The target is a nucleoside 2-deoxyribosyltransferase, an enzyme that transfers deoxyribose between nucleobases. The site considered here lies toward its C-terminus, where helices, a strand and loops present aromatic side chains and exposed backbone to a nanobody. All structures and effects described are predictions, with no measured binding data behind them.

Target sequence: MSLLRPKKIYLAGGIHGLSEVQASEWRSYAAMMLMRHGMEVIDPLRGRRAADGYYNGASYNPAEIVLRDKNDILTSDAVLAEYTDPHRNYAGTSMEILFAYEHMKPVVVWSQYADSYWIRYHATIILPTLDDCIKFLANFW

Starting nanobody sequence: QVQLQESGGGLVQAGGSLRLSCAASGSTFIGQLVTWYRQAPGKQREWVATMNPTGRISYASSVEGRFTLSRDNAKNTVYLQMNSLKPEDTAVYYCNLYVDRQHYWGQGTQVTVSS

In silico complex, binder last:
């Protein structure tokens, strides 16, 4: 019997300007489901607090946030990227998708709306629901 | 040059079956990510089924239980067996192969399900 270390999935997606519910509920659900499949997650929200129910990065040093997030991606085995709202600014998520691709990390994009050839090029697969993404990751290795 | 050719589409009555084929040249399906998509007129492309590099398979909820994805390594071909077909399965079906971190597409095969 081969005992491999759990695969680690980085949970990319919208954060800045979102309510705690918008940013954290899908991540909590994904973490629970991925762990039931014997995987671990790296959640960029860990240790961060919403102010008045919303995430706001105005008081953070960008280098501290960005360098931690890049290191999280480097230590992960794959990225799950939330890209579900066609009206939301995903600049950070899009940069993380590129960074993951350049460092040979599979990128699973959760979206019914990601139409950009930049996202389609860099994504391993784009799937319509969060459960589809979880199922794909659970069966990838 | 990686090339994919879909075949096996056609006109079929509701409740019927079809088997689509996707033959590859310039690459193998072994150890690769292979996906079927479909697109009906005026609609966005819809994910149907995926075979992961380990050979494990997942299906969209709309087709699970009715469609079966399989691979014949000797013929370098993947198949999509479609049973209990419904008019809403009418679409052009596309095969996608992900090799060396690039996506390759076939030309598509038309499936039309009549009531």
């Amino acid at each position: 019997m081969s005992l491999l270390r759990p695969k680690k999935i980085y949970l990319a997606g919208g954060i800045h300007g979102l309510s705690e519910v918008q940013a954290s509920e899908w991540r909590s659900y994904a973490a629970m489901m991925l762990m039931r499949h014997g995987m671990e997650v790296i959640d960029p929200l860990r240790g961060r607090r919403a102010a008045d129910g919303y995430y706001n990065g105005a008081s953070y040093n960008p280098a501290e946030i960005v360098l931690r997030d890049k290191n999280d991606i480097l230590t992960s085995d794959a990225v799950l990227a939330e890209y579900t709202d066609p009206h939301r600014n995903y600049a950070g998520t899009s940069m993380e998708i590129l960074f993951a691709y350049e460092h040979m990390k599979p990128v699973v994009v959760w979206s019914q709306y990601a139409d950009s050839y930049w996202i389609r090029y860099h994504a391993t697969i784009i799937l319509p629901t969060l459960d589809d993404c979880i199922k794909f990751l659970a069966n990838f290795w | 040059q990686v090339q994919l050719q879909e075949s096996g589409g056609g006109l079929v009555q509701a409740g019927g079956s079809l088997r689509l084929s996707c033959a590859a040249s310039g690459s193998t399906f072994i150890g690769q990510l292979v996906t079927w998509y479909r697109q009906a007129p005026g609609k966005q492309r819809e994910w149907v089924a995926t075979m992961n590099p380990t050979g494990r398979i997942s299906y969209a909820s709309s087709v699970e239980g009715r469609f079966t994805l399989s691979r014949d390594n000797a013929k370098n071909t993947v198949y999509l067996q479609m049973n209990s077909l419904k008019p809403e399965d009418t679409a052009v079906y596309y095969c996608n192969l992900y090799v060396d971190r690039q996506h390759y597409w076939g030309q598509g095969t038309q499936v039309t399900v009549s009531s």

Numbering is sequential along each chain and follows no antibody scheme. In the starting design, the binder's CDR2 loop lies against target Ile125, Lys135, Phe136 and the terminal stretch from Asn139 to Trp141. CDR1 contributes Leu33, while framework Trp47 rests on target Leu127, Pro128 and Asp132. CDR3 reaches target Tyr101, Met104, Ala123 and Thr124. Each mutant is made from, and compared with, the current lead, initially this design.

## Proline 53 to tyrosine

If the substitution of proline 53 to tyrosine is introduced into CDR2, binding is predicted to weaken greatly. Both residues lie against target Phe140, but in the mutant, binder Ser58 leaves target Lys135 and binder Arg45 approaches the like-charged target Arg120. Replacing a compact, rigid residue with a large aromatic one may shift the binder unfavorably. Proline is retained.

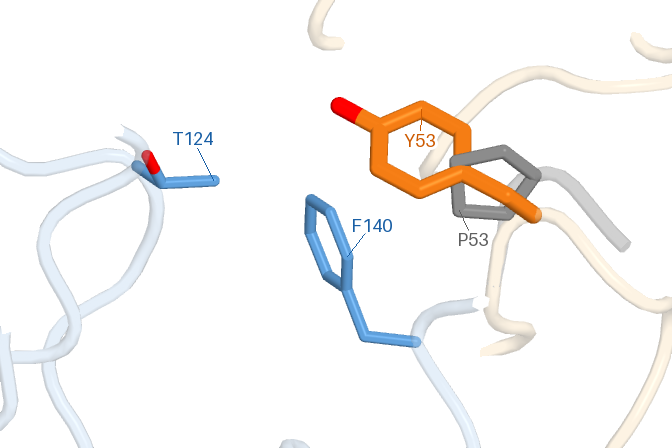
Proline 53 to tyrosine beside target Thr124 and Phe140, with the old side chain gray, the new one orange and target residues blue. Throughout, dashed lines are the polar contacts of just the one model drawn; the description keeps to bonds found in a majority of the models.

## Positions 33, 50, 52 and 56

Carrying leucine 33 to methionine, threonine 50 to lysine, asparagine 52 to arginine and arginine 56 to isoleucine, the binder is expected to attach far less firmly. In the current lead, the first three residues converge on target Phe136 and the fourth touches target Asn139. The mutant cannot be placed reliably and is discarded. Long, charged side chains may suit this hydrophobic patch poorly, although no substitution can be blamed individually.

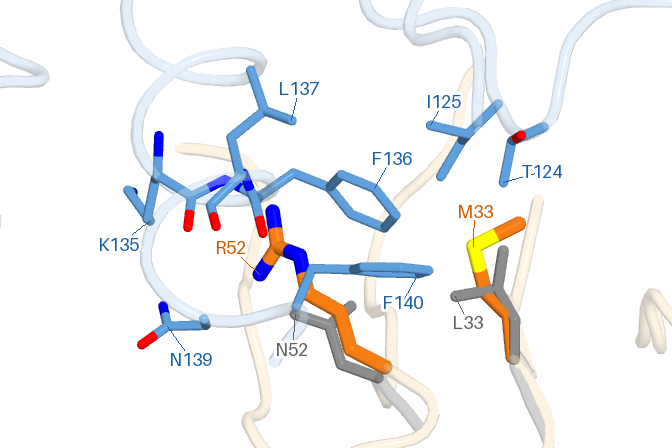
Asparagine 52 to arginine and leucine 33 to methionine, overlaid on the earlier pose near target Phe136, Asn139 and Phe140.

## Leucine 33 to phenylalanine

The predicted effect of leucine 33 to phenylalanine is reduced target engagement. Leucine sits against target Thr124 and Phe136, whereas phenylalanine meets target Arg120 and Ala123 through Ile126, with the binder in a different pose. The ring may be too bulky for the original arrangement, and leucine stays.

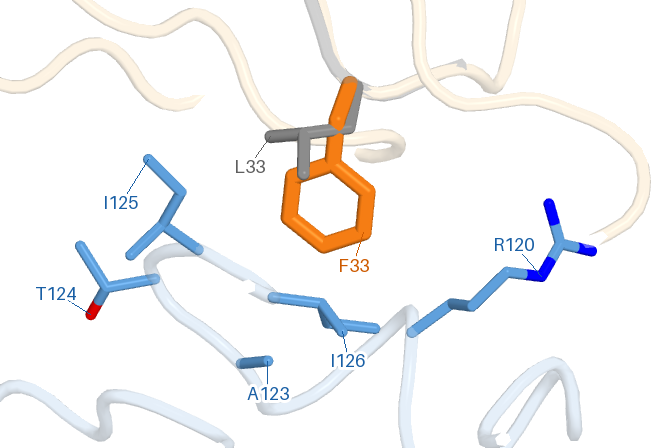
Leucine 33 to phenylalanine near target Arg120 and Ala123 through Ile126, with the earlier binder overlaid on the new pose.

## Arginine 56 to glutamine

If arginine 56 is changed to glutamine in CDR2, modelled binding weakens sharply. Arginine lies along target Asn139, and the mutant has no dependable pose. That contact alone does not explain so large a loss. The current lead is unchanged.

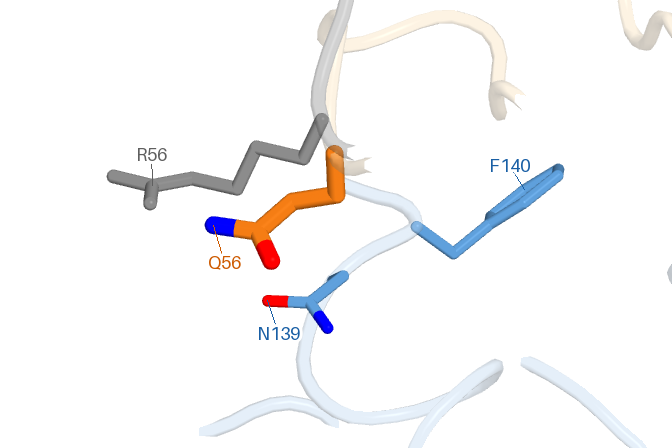
Arginine 56 to glutamine, overlaid on the earlier pose beside target Asn139 and Phe140.

## Serine 58 to tyrosine

Carrying serine 58 to tyrosine in CDR2, the binder is predicted to hold the target much less firmly. Serine touches the helical target residue Lys135, and with tyrosine no convincing complex emerges. A rigid aromatic ring may be hard to accommodate against this helix, and the substitution is dropped.

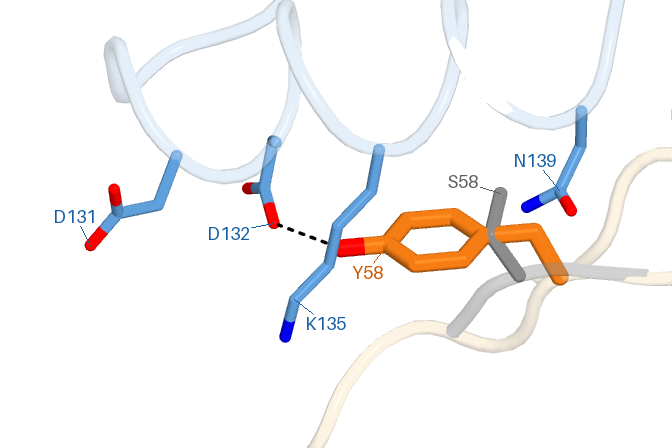
Serine 58 to tyrosine near target Asp131, Asp132, Lys135 and Asn139.

## Positions 53, 54, 59 and 98

The computed effect of proline 53 to leucine, threonine 54 to leucine, tyrosine 59 to tryptophan and tyrosine 98 to serine is greatly reduced engagement. Beforehand, binder Pro53 and Thr54 cover target Phe140 and Trp141, binder Tyr59 grazes target Lys135, and Tyr98 in CDR3 rests on target Thr124. The mutant's placement is too uncertain to show which contacts survive, and none of its substitutions is kept.

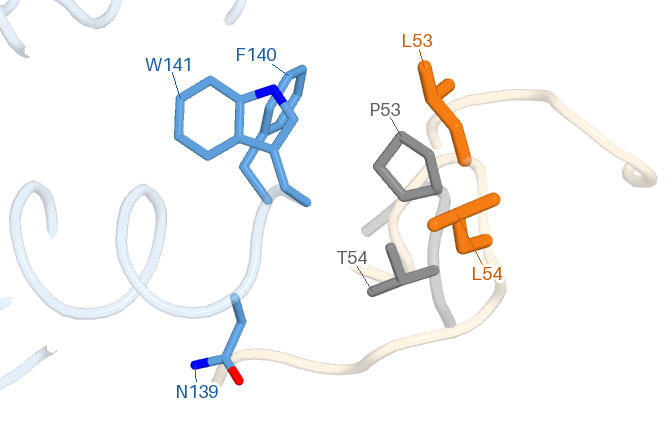
Threonine 54 to leucine and proline 53 to leucine beside target Asn139, Phe140 and Trp141.

## Threonine 54 to tryptophan

If threonine 54 is changed to tryptophan, binding is expected to weaken markedly. Threonine both touches target Trp141 and hydrogen bonds to the backbone of target Asn139, while tryptophan preserves only the Trp141 contact. The added bulk, perhaps together with the lost hydroxyl, appears to suit this version of CDR2 poorly. The mutant is set aside.

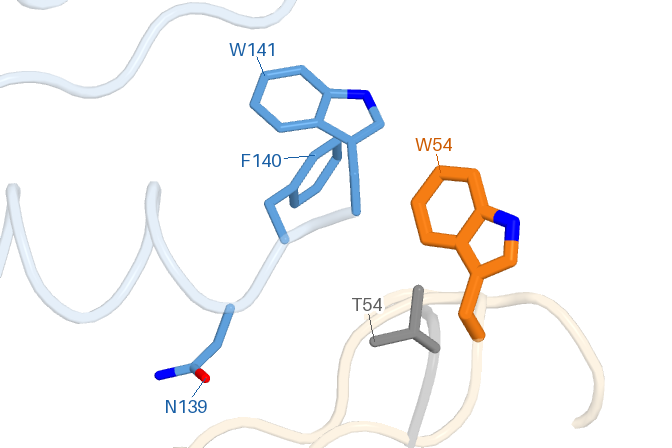
Threonine 54 to tryptophan with target Asn139, Phe140 and Trp141.

## Leucine 33 to arginine

Carrying leucine 33 to arginine, the binder is predicted to attach far less firmly. Arginine keeps target Phe136 but trades Thr124 for Phe140, touching it and hydrogen bonding to its backbone. Meanwhile, binder Trp47, Thr50 and Pro53 lose target Pro128, Ile125 and Phe140, respectively. The new bond probably cannot repay the disturbed packing and the cost of a charge among aromatic rings. Leucine is retained.

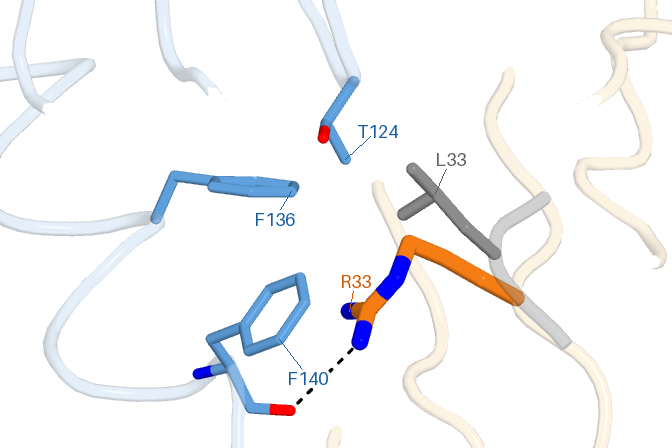
Leucine 33 to arginine with target Thr124, Phe136 and Phe140.

## Asparagine 52 to serine

The predicted effect of asparagine 52 to serine in CDR2 is improved engagement. Serine preserves the hydrogen bond to the backbone of target Asn139 and the contact with Phe140, but no longer reaches Phe136. Binder Arg56 gains a bond to the backbone of target Ala138, while binder Thr50 leaves target Ile125. A shorter polar side chain may let the loop settle more comfortably against the target backbone. This mutant becomes the current lead.

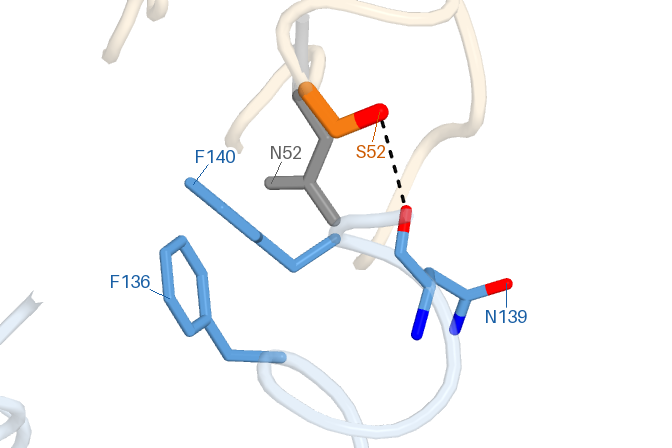
Asparagine 52 to serine with target Phe136, Asn139 and Phe140.

## Arginine 101 to methionine

If arginine 101 is changed to methionine in CDR3, binding is predicted to improve. Both side chains lie against target Tyr101 and Met104. Arginine's hydrogen bond to the backbone of that tyrosine disappears, and methionine bonds to the residue through its own backbone.

Elsewhere, binder Thr50 regains target Ile125 and binder Thr54 bonds to the backbone of target Asn139. Binder Ser52 leaves target Phe140, and the backbone of binder Tyr59 loses a bond to target Lys135. Packing at position 101 evidently needs no positive charge, though the gain may partly reflect these distant adjustments. The substitution is carried forward.

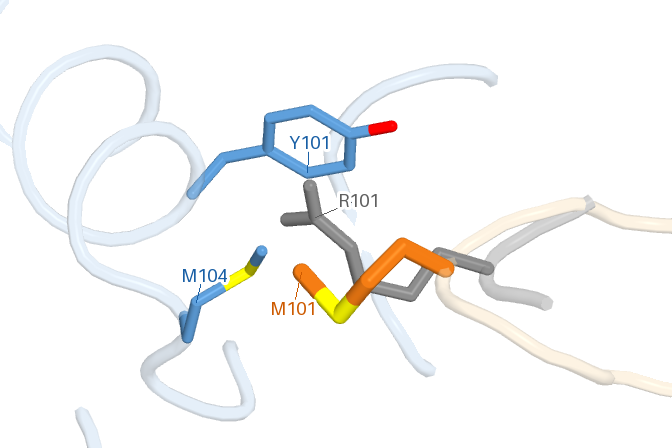
Binder arginine 101 to methionine with target Tyr101 and Met104.

## Threonine 54 to proline

Carrying threonine 54 to proline, the binder is expected to attach much less firmly. Threonine bonds to the backbone of target Asn139 and touches Trp141, whereas the mutant finds no reliable placement. Proline removes the hydroxyl and constrains the backbone, which this particular sequence may not accommodate. The current lead stands.

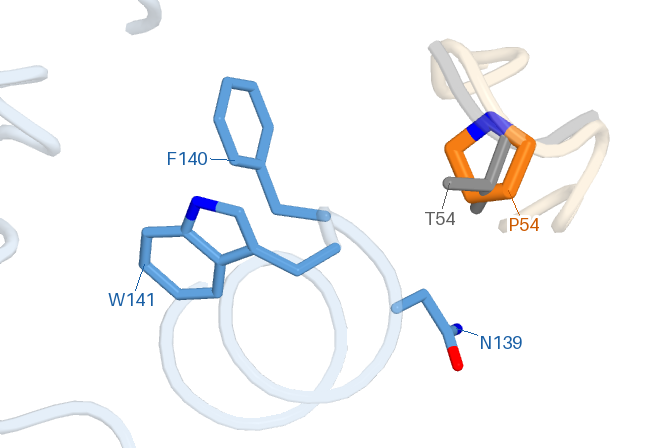
Threonine 54 to proline, overlaid on the earlier pose near target Asn139, Phe140 and Trp141.

## Positions 54, 58, 101 and 102

The computed effect of threonine 54 to proline, serine 58 to leucine, methionine 101 to glutamine and glutamine 102 to leucine is improved engagement. In CDR2, Pro54 gives up the bond to target Asn139 but lies against both Phe140 and Trp141. Binder Leu58 extends serine's contact with target Lys135 to Phe136, and binder Arg56 gains a bond to the backbone of target Trp141.

In CDR3, Gln101 keeps methionine's contacts and adds a hydrogen bond to the backbone of target Tyr101. Binder Leu102 still rests on target Tyr121, without glutamine's hydrogen bond. Since proline alone is strongly unfavorable, its companions appear to offset or change its effect, possibly through broader hydrophobic packing. None can be credited separately, and all four enter the current lead.

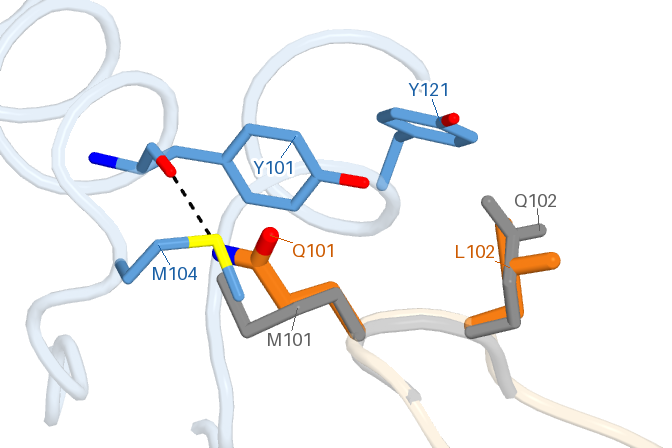
Methionine 101 to glutamine and glutamine 102 to leucine with target Tyr101, Met104 and Tyr121.

## Positions 33, 52, 98 and 102

If leucine 33 to phenylalanine, serine 52 to threonine, tyrosine 98 to aspartate and leucine 102 to methionine are introduced together, predicted binding weakens greatly. The original residues meet target Phe136, Asn139, Thr124 and Tyr121, respectively, and the mutant yields no trustworthy pose. Phenylalanine, unfavorable alone earlier, may contribute, as may replacing an aromatic contact with a charge. The mutant is discarded.

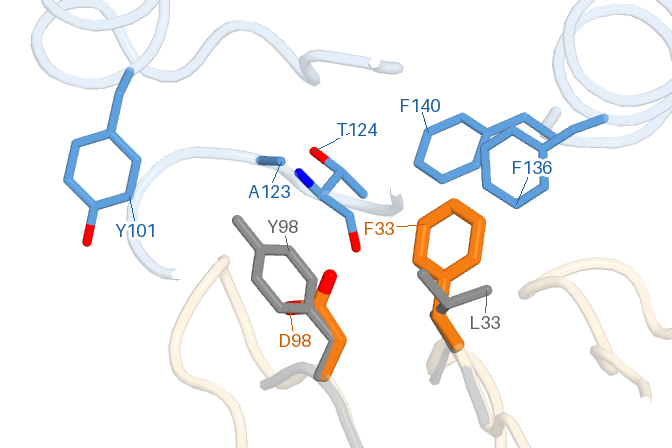
Leucine 33 to phenylalanine and tyrosine 98 to aspartate, overlaid on the earlier pose near target Thr124, Phe136 and Phe140.

## Arginine 56 to asparagine

Carrying arginine 56 to asparagine, the binder is predicted to attach with about equal firmness. Asparagine stays against target Asn139 and bonds to its backbone instead of that of Trp141, so one bond plausibly compensates for the other. The contrast with glutamine may reflect side-chain length or the changed surrounding sequence. Arginine remains in the current lead.

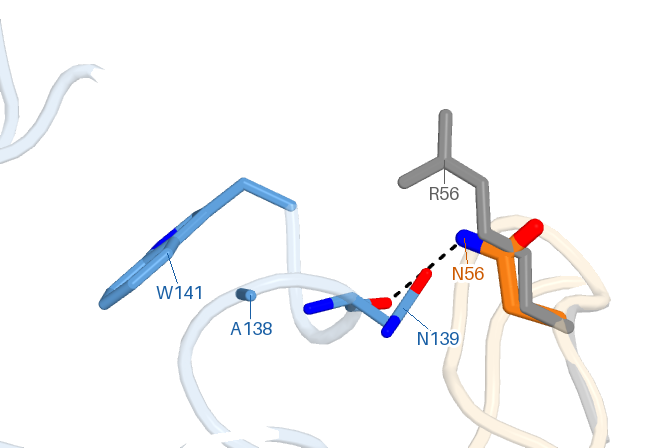
Arginine 56 to asparagine with target Ala138, Asn139 and Trp141.

## Positions 32, 54, 100 and 101

With glutamine 32 to asparagine, proline 54 to valine, aspartate 100 to glycine and glutamine 101 to arginine, modelled engagement is comparable to that of the current lead. Positions 32 in CDR1 and 100 in CDR3 make no persistent target contact before or after, and arginine reproduces glutamine's interactions with target Tyr101 and Met104. Valine keeps target Trp141 but loses Phe140, while binder Arg56 loses its bond to target Trp141. These losses seem minor or compensated, and the mutant is not adopted.

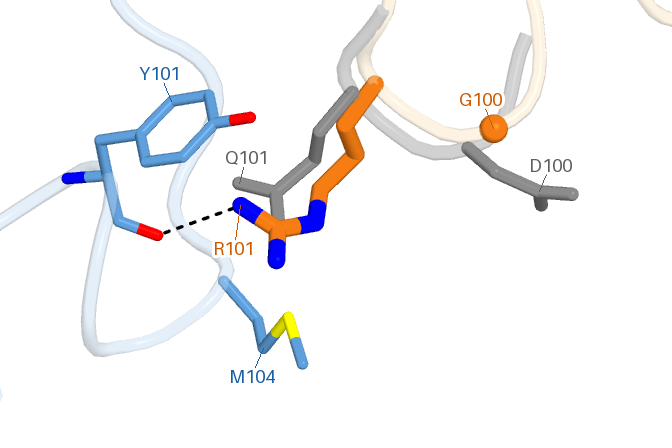
Glutamine 101 to arginine and aspartate 100 to glycine near target Tyr101 and Met104.

## What the target favors

The best design carries asparagine 52 to serine, threonine 54 to proline, serine 58 to leucine, arginine 101 to glutamine and glutamine 102 to leucine. It is predicted to bind far better than the starting nanobody, with a confidently modelled interface.

Final nanobody sequence: QVQLQESGGGLVQAGGSLRLSCAASGSTFIGQLVTWYRQAPGKQREWVATMSPPGRILYASSVEGRFTLSRDNAKNTVYLQMNSLKPEDTAVYYCNLYVDQLHYWGQGTQVTVSS

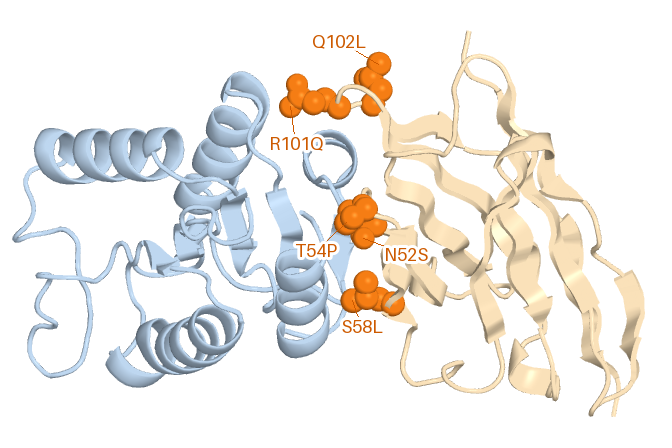
The final complex, with the target pale blue, the binder pale orange and side chains that differ from the start as orange spheres.

The predictions favor compact, largely nonpolar side chains around target Phe136, Phe140 and Trp141, supplied by binder Leu33, Thr50, Pro53, Pro54 and Leu58. Polar residues secure the neighboring target backbone, with serine preferred at binder position 52 and either arginine or asparagine serving at 56. In the framework, Trp47 covers target Leu127, Pro128 and Asp132, and Gln44 bonds to target Asp115. In CDR3, position 101 suits a long, flexible side chain against target Tyr101 and Met104, while binder Tyr98, Leu102 and His103 engage target Thr124, Tyr121 and Ala123, respectively.

The predictions disfavor the large aromatic residues tried at binder positions 33, 53, 54 and 58, as well as arginine at 33 and, in the starting sequence, glutamine at 56. They support proline at 54 only alongside its accompanying substitutions, so it is best not introduced alone.